# Mutating a minibinder against a Myxococcia DUF1844 protein

The target, a DUF1844 domain-containing protein from Myxococcia: MKTEDKTNSNDSFPADEIPGINFSAFIFSLSHTANMQLEEAQNGGESGKAQLILAKQTIEILEMLKEKTQGNLERDEEKMLASLLFDLRMRFVEAKKKCI

The starting minibinder, 70 residues long: DDRLSPKTRRMIRAQIRELRREYRRTEKELEKVERNANGDEEDEKLIGKLKRKLRASEHSIESLERLLRQ

In silico complex, binder last:
């Protein structure tokens, strides 16, 4: 062993130099996608209906993730997922009312 | 007990900062498009798309800010 006073920056490819996705970032990305789809749904017509369907599917993916991960999430992850879903469900109801 | 950890709060603030940067870029693009618009259908579609993108970002920021207030 040649150097005892090693800074950890030089010896390896630290995992943090290759950004990964964590669960919180993943569910946030999906929630933002749903918000985009809900805004596009405001246009109405065929395009708006298609976007509303896509938003519903994105929300259903988040709901499935909540069910499949039950009991396996960190507390902060669970709170974030529940909060994002609540907001999206409310906005879906509003968007659906405006679309038809 | 119900508060998010400091690590998670820092992550959420970083996400808000990123959303705000993207919001400002989109605002600048919207301003440029509106300034150069001819009133044709293509311009109106782009203006509408940019405005909807801004509103979606506002909703996402609002959701994250709500999490910070818990």
């Amino acid at each position: 062993m040649k150097t005892e006073d090693k800074t950890n920056s030089n010896d390896s490819f630290p995992a943090d130099e290759i950004p990964g996705i964590n669960f919180s970032a993943f569910i946030f990305s999906l929630s933002h996608t749903a918000n985009m789809q809900l805004e596009e749904a405001q246009n109405g017509g065929e395009s708006g209906k298609a976007q509303l369907i896509l938003a519903k599917q994105t929300i259903e993916i988040l709901e499935m993730l909540k069910e499949k991960t039950q009991g396996n999430l960190e507390r902060d992850e669970e709170k974030m997922l529940a909060s994002l879903l609540f907001d999206l469900r409310m906005r879906f109801v509003e968007a659906k009312k405006k679309c038809i | 007990d119900d508060r998010l950890s400091p690590k998670t709060r820092r992550m959420i603030r970083a996400q808000i900062r990123e959303l705000r940067r993207e919001y400002r870029r989109t605002e600048k693009e919207l301003e440029k498009v509106e300034r150069n618009a001819n009133g044709d259908e293509e311009d109106e579609k782009l203006i509408g798309k940019l405005k909807r993108k801004l509103r979606a970002s506002e909703h996402s920021i609002e959701s994250l800010e709500r999490l910070l207030r818990q």

The site on the target is mostly helical. One stretch presents S24, F28, H32, N35, M36, E39, E40 and N43, and another presents R75, D76, K79, M80, S83, L84, D87 and R91. The binder meets them with two helices and its N-terminal loop.

All structures and outcomes here come from computation, and none has been measured at the bench. Each variant is compared with its parent, the best design so far. Target residues are identified as such, and all others belong to the binder.

## 1. T8D

What is the predicted binding outcome of T8D? Severely impaired binding. T8, in helix 1, packs against target D76 and hydrogen-bonds to it. With aspartate here, the binder adopts a different pose, in which D8 touches target M64 and forms a salt bridge with target K68. Repulsion from target D76 probably disfavors the original arrangement.

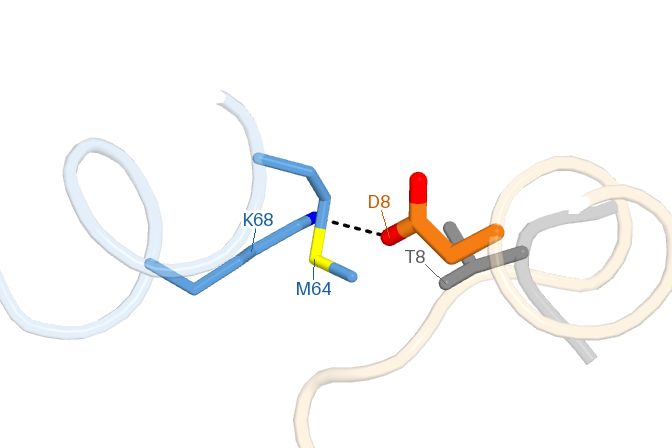
T8D with the old binder laid onto the new pose, showing the old side chain in gray, the new one in orange and target M64 and K68 in blue. Here and below, any dashes link polar atoms that lie close in one sampled model; the description keeps to bonds found in a majority of the models.

## 2. H59R

Does H59R tighten or loosen the modelled complex? It tightens it, and this variant becomes the parent. In helix 2, H59 hydrogen-bonds to target E39 and R91. Arginine forms a salt bridge with target E39 and packs against target N35, while S63 gains a hydrogen bond to target R91. In this background, those gains appear to outweigh placing a positive charge near target R91.

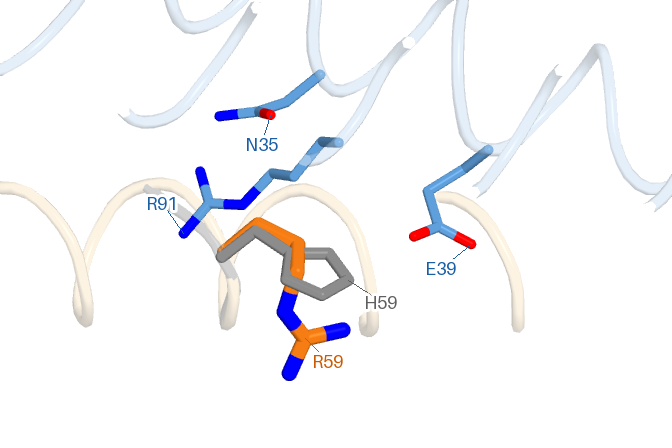
H59R with target N35, E39 and R91.

## 3. M11E

Is M11E expected to compromise binding? No, it strengthens predicted binding and joins H59R in the parent. M11, in helix 1, only grazes target S24 and M80, and glutamate lies just as lightly against target N22 and S24. Elsewhere, T8 and I12 settle onto target M80, while L19 and S60 leave target F28. A polar side chain may suit this lightly buried spot better than a hydrophobic one.

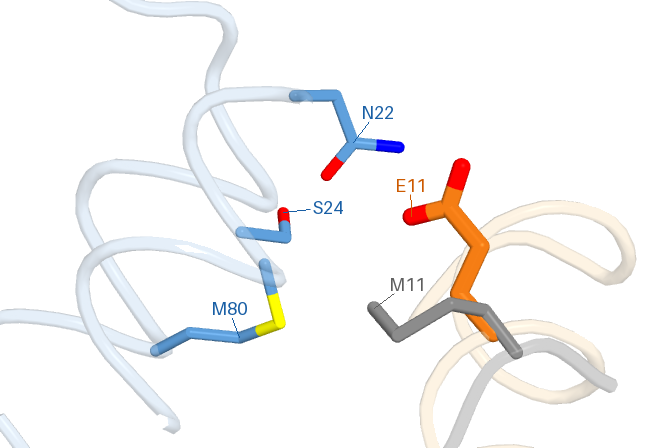
M11E with target N22, S24 and M80.

## 4. R66K

How does predicted binding respond to R66K? It is essentially unchanged, so the parent keeps R66. Either side chain reaches from helix 2 to form a salt bridge with target D87. Lysine also avoids the close approach to positively charged target R91, but that brings no evident benefit.

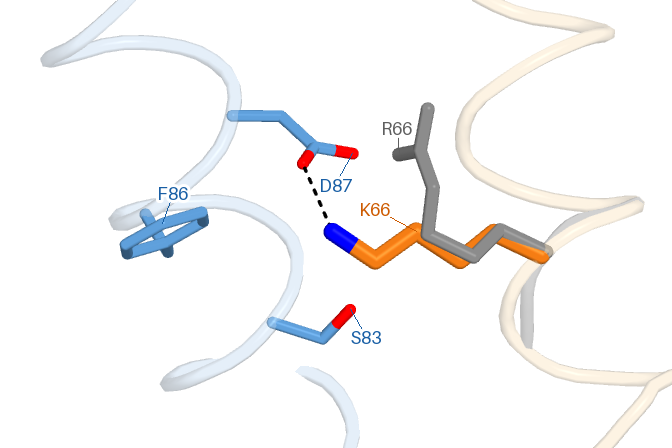
R66K with target S83, F86 and D87.

## 5. E11I

In the model, does E11I tighten or loosen the complex? It loosens it. Glutamate brushes target N22 and S24, whereas isoleucine finds no lasting contact, and new packing between K53 and target M36 does not make up the difference. Glutamate has now outperformed both methionine and isoleucine, which suggests a preference for polarity here.

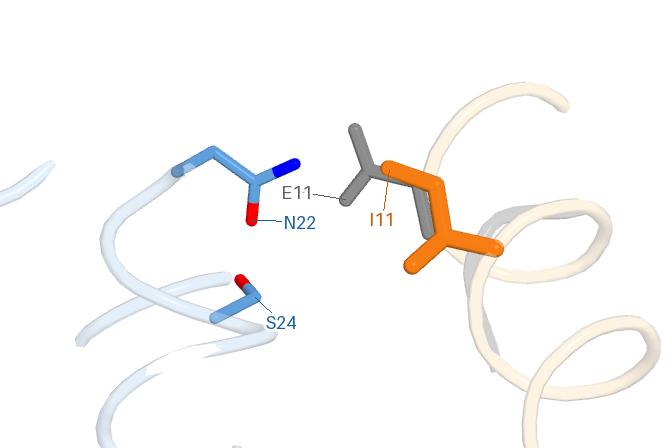
E11I with target N22 and S24.

## 6. S57Q

Does S57Q compromise predicted binding? No, it stays about level, and the parent stands. Serine and glutamine alike only skim target H32 from helix 2. Packing elsewhere shifts toward target F28 and M36 and away from target M80, with no net advantage.

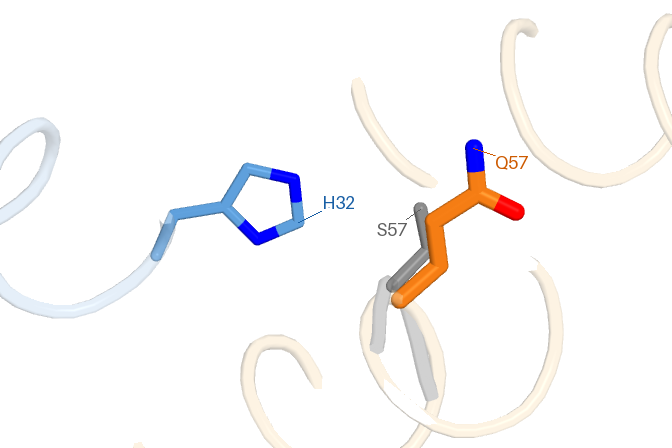
S57Q with target H32.

## 7. R59H

What does the reversion R59H do to predicted binding? Very little, and R59 stays. Histidine trades the salt bridge with target E39 for a hydrogen bond and leaves target N35, but still rests against target R91. Arginine's earlier advantage is not seen now that E11 is present, so it may depend on the surrounding sequence.

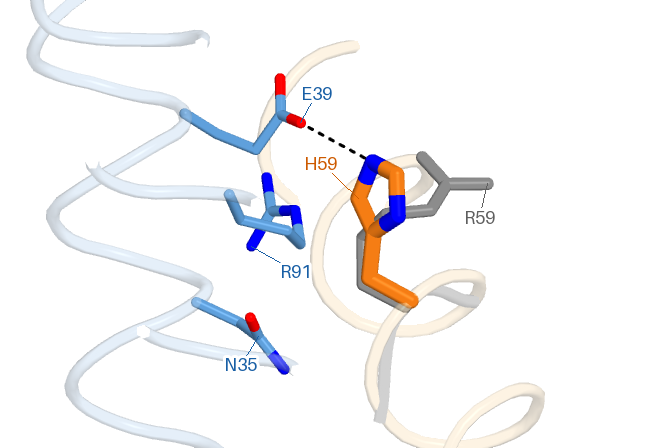
R59H with target N35, E39 and R91.

## 8. L19V+L67R

Is the modelled complex tighter or looser with L19V+L67R? It is looser. In helix 1, L19 touches target H32, while valine touches target F28 instead. In helix 2, L67 lies against target M80 and S83, while arginine lies against target K79 and M80. L4 and T8 also lose packing on target K79 and M80, respectively. A positive charge beside target K79 may be unfavorable, but this variant cannot separate the two mutations.

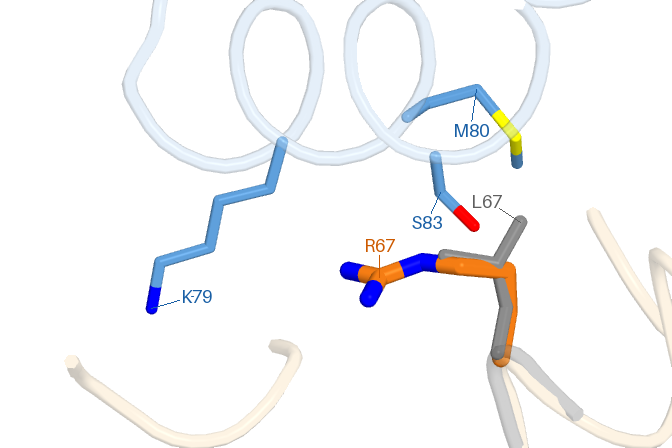
L67R with target K79, M80 and S83.

## 9. A56V

Is binding expected to suffer with A56V? Yes, badly. A56, in helix 2, sits against target N35 and M36. Valine keeps those contacts and reaches target E39, but R59 comes off target N35, and T8 and I12 come off target M80. The branched side chain is probably too bulky for such a close approach between helices.

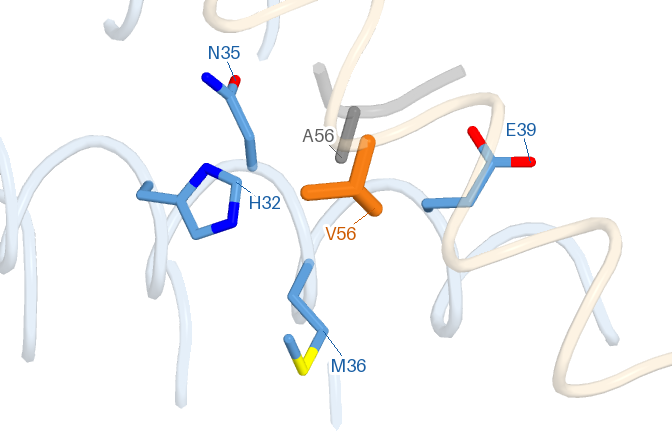
A56V with target H32, N35, M36 and E39.

## 10. S60A

What binding outcome is predicted for S60A? Impaired binding. S60, in helix 2, hydrogen-bonds to target H32 and N35. Alanine has no hydroxyl and rests against target F28 instead, while T8 and I12 lose their hold on target M80. A small hydrophobic contact seems a poor substitute for those hydrogen bonds.

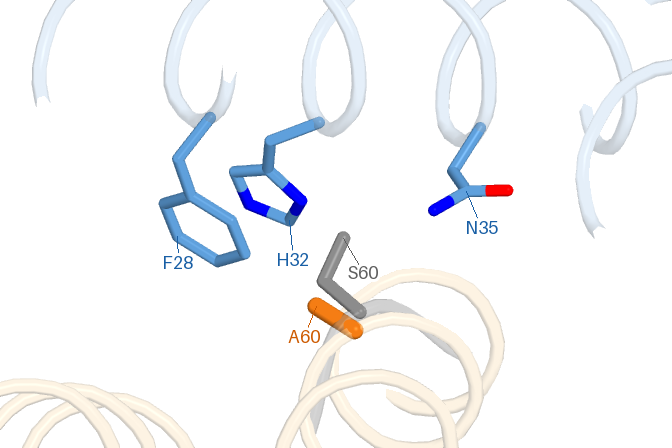
S60A with target F28, H32 and N35.

## 11. L67R

Does L67R alone tighten or loosen the modelled complex? It loosens it greatly. Arginine gives up leucine's packing on target M80 and lies against target K79 and S83, while L4, T8 and R59 also lose packing. A new salt bridge from D2 to target K79 does not compensate. L67R is thus harmful without L19V, probably because it puts charge where hydrophobic packing is favored.

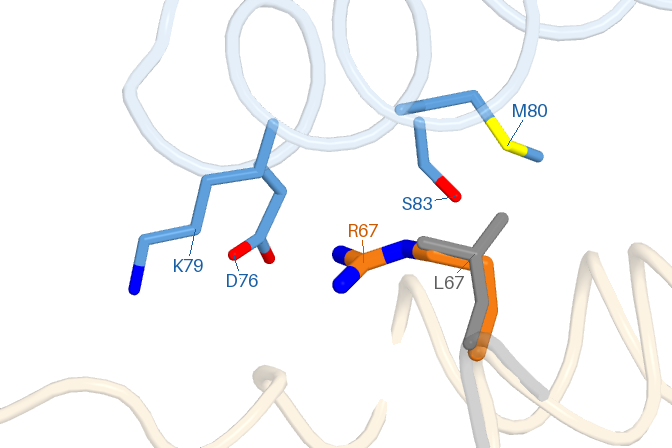
L67R with target D76, K79, M80 and S83.

## 12. Q15L

Does Q15L weaken binding in the model? No, it holds about steady, and the parent is retained. Both side chains pack from helix 1 onto target F28. L19 and S60 also gain contact with that ring, but packing on target M80 and N35 is lost elsewhere. Extra hydrophobicity at position 15 appears to buy nothing overall.

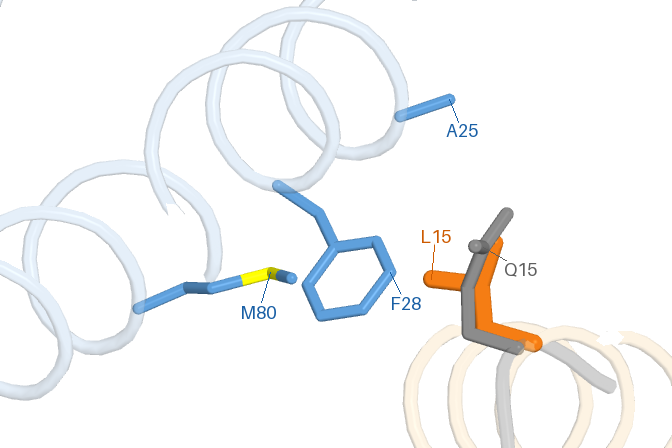
Q15L with target A25, F28 and M80.

## 13. R55Y

How does R55Y affect predicted binding? It leaves it about the same, so R55 remains. Arginine, in helix 2, both packs against target E39 and forms a salt bridge with it. Tyrosine preserves only the packing, which suggests that this charge pair is dispensable.

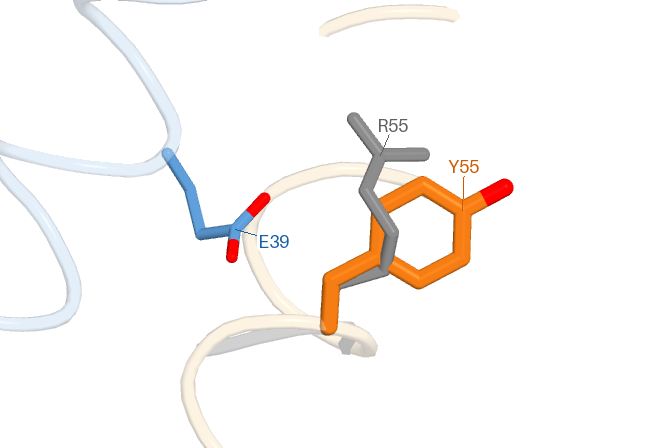
R55Y with target E39.

## 14. E62M+L64I

Does E62M+L64I make the computed complex tighter or looser? Looser. Both positions lie in helix 2. Methionine forfeits the salt bridge from E62 to target R91 and finds no stable partner. Isoleucine keeps leucine's contact with target F28 and adds target M80, which T8 and I12 leave. The lost salt bridge is a plausible cause, though neither mutation is tested alone.

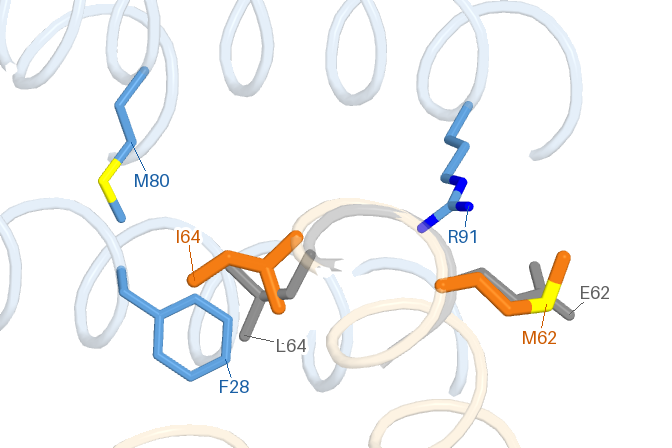
E62M+L64I with target F28, M80 and R91.

## 15. E27A

Is predicted binding compromised by E27A? No, it is intact but no better, and the parent stands. Neither glutamate nor alanine makes a sustained contact with the target from this helix 1 position, which fits the lack of effect.

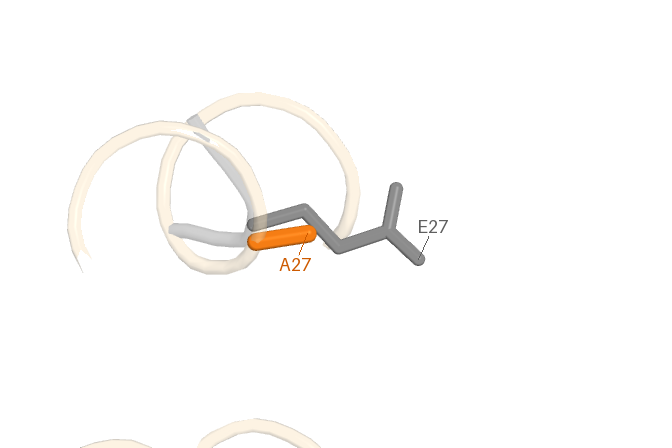
E27A, with no target residue near enough to draw.

## 16. K28R+Q70M

What is the expected outcome of K28R+Q70M? Roughly unchanged binding, so the pair is not kept. Position 28, in helix 1, has no persistent target contact as lysine or arginine. At the C-terminus, Q70 grazes target S83, and methionine only brushes target K79 and S83. T8 loses its packing on target M80 at no apparent cost.

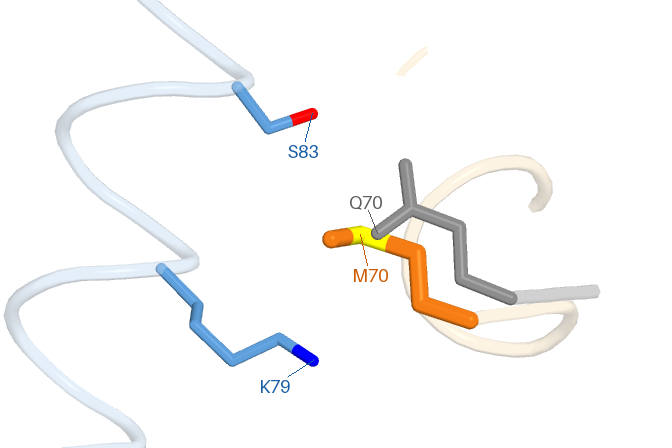
Q70M with target K79 and S83.

## 17. A56G

Does A56G tighten or loosen the complex in the model? Neither appreciably, and A56 stays. Alanine's packing on target N35 and M36 gives way to glancing contacts with target H32, N35, M36 and E39. New packing by L19, K53 and S60 may compensate. Set beside A56V, this suggests that the position tolerates losing bulk far better than gaining it.

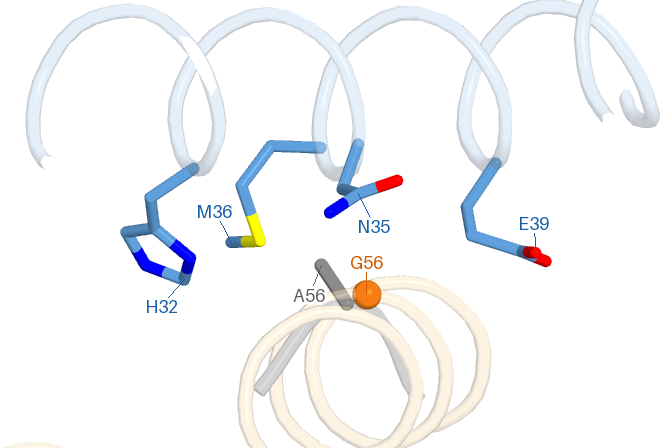
A56G with target H32, N35, M36 and E39.

## 18. Q15G+Q70M

Does Q15G+Q70M compromise predicted binding? No, it strengthens it, and both mutations enter the parent. Glycine largely gives up the packing of Q15 on target F28, while position 70 goes from grazing target S83 to packing against target K79. E11 now hydrogen-bonds to target S24, L67 exchanges target S83 for target F28, and R59 leaves target N35.

Removing the side chain at position 15 may let the binder settle differently around target F28. However, Q15G is never tested alone, and Q70M brings no gain alongside K28R, so the credit belongs to the pair.

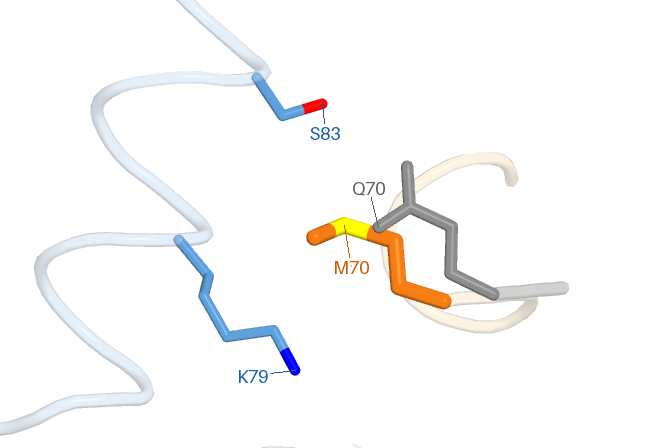
Q70M with target K79 and S83.

## 19. K49A

What happens to predicted binding with K49A? It is about the same, and K49 is retained. Lysine, in helix 2, makes only marginal contact with target E40, as does alanine. Despite the opposite charges, there is no salt bridge to lose.

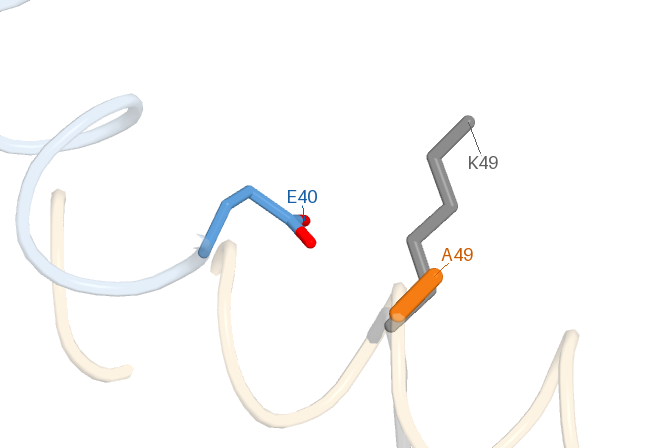
K49A with target E40.

## What the target wants from a binder

The best design carries M11E+Q15G+H59R+Q70M and is predicted to bind far better than the starting design, with a confidently modelled interface.

Its sequence: DDRLSPKTRREIRAGIRELRREYRRTEKELEKVERNANGDEEDEKLIGKLKRKLRASERSIESLERLLRM

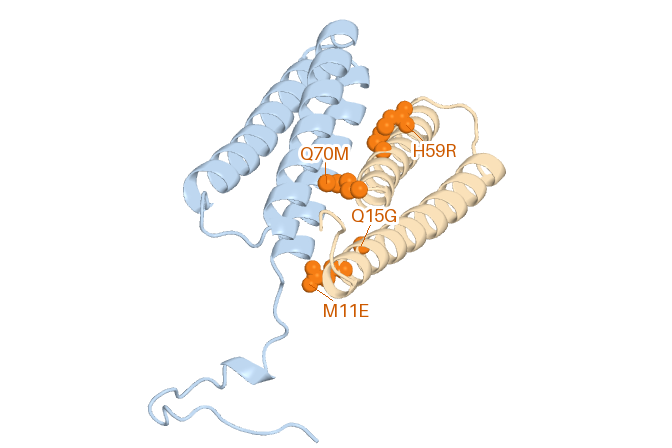
The final complex, with the target in pale blue, the binder in pale orange and the side chains that differ from the start as orange spheres.

The predictions favor hydrophobic cover for target F28 and M80, supplied by I12, L64 and L67. Next to this patch, they favor a very small residue at position 56, alanine or glycine, against target N35 and M36, and a serine at position 60 to hydrogen-bond with target H32 and N35.

Polar contacts surround that center. S5 and T8 hydrogen-bond to target D76, and glutamate at position 11, beside target S24, does better than either hydrophobic residue tried. R52, E62 and R66 pair with target E40, R91 and D87, respectively, and lysine serves equally well at position 66. Arginine at position 59 helps in only one of the two backgrounds tested, while G15 and M70 are favored together. Positions 27, 28, 49, 55 and 57 accept the mutations tried without gain.

The predictions argue most strongly against aspartate at position 8, added bulk at position 56 and arginine at position 67. They also disfavor removing the hydroxyl of S60, placing a hydrophobic residue at position 11 and combining E62M with L64I.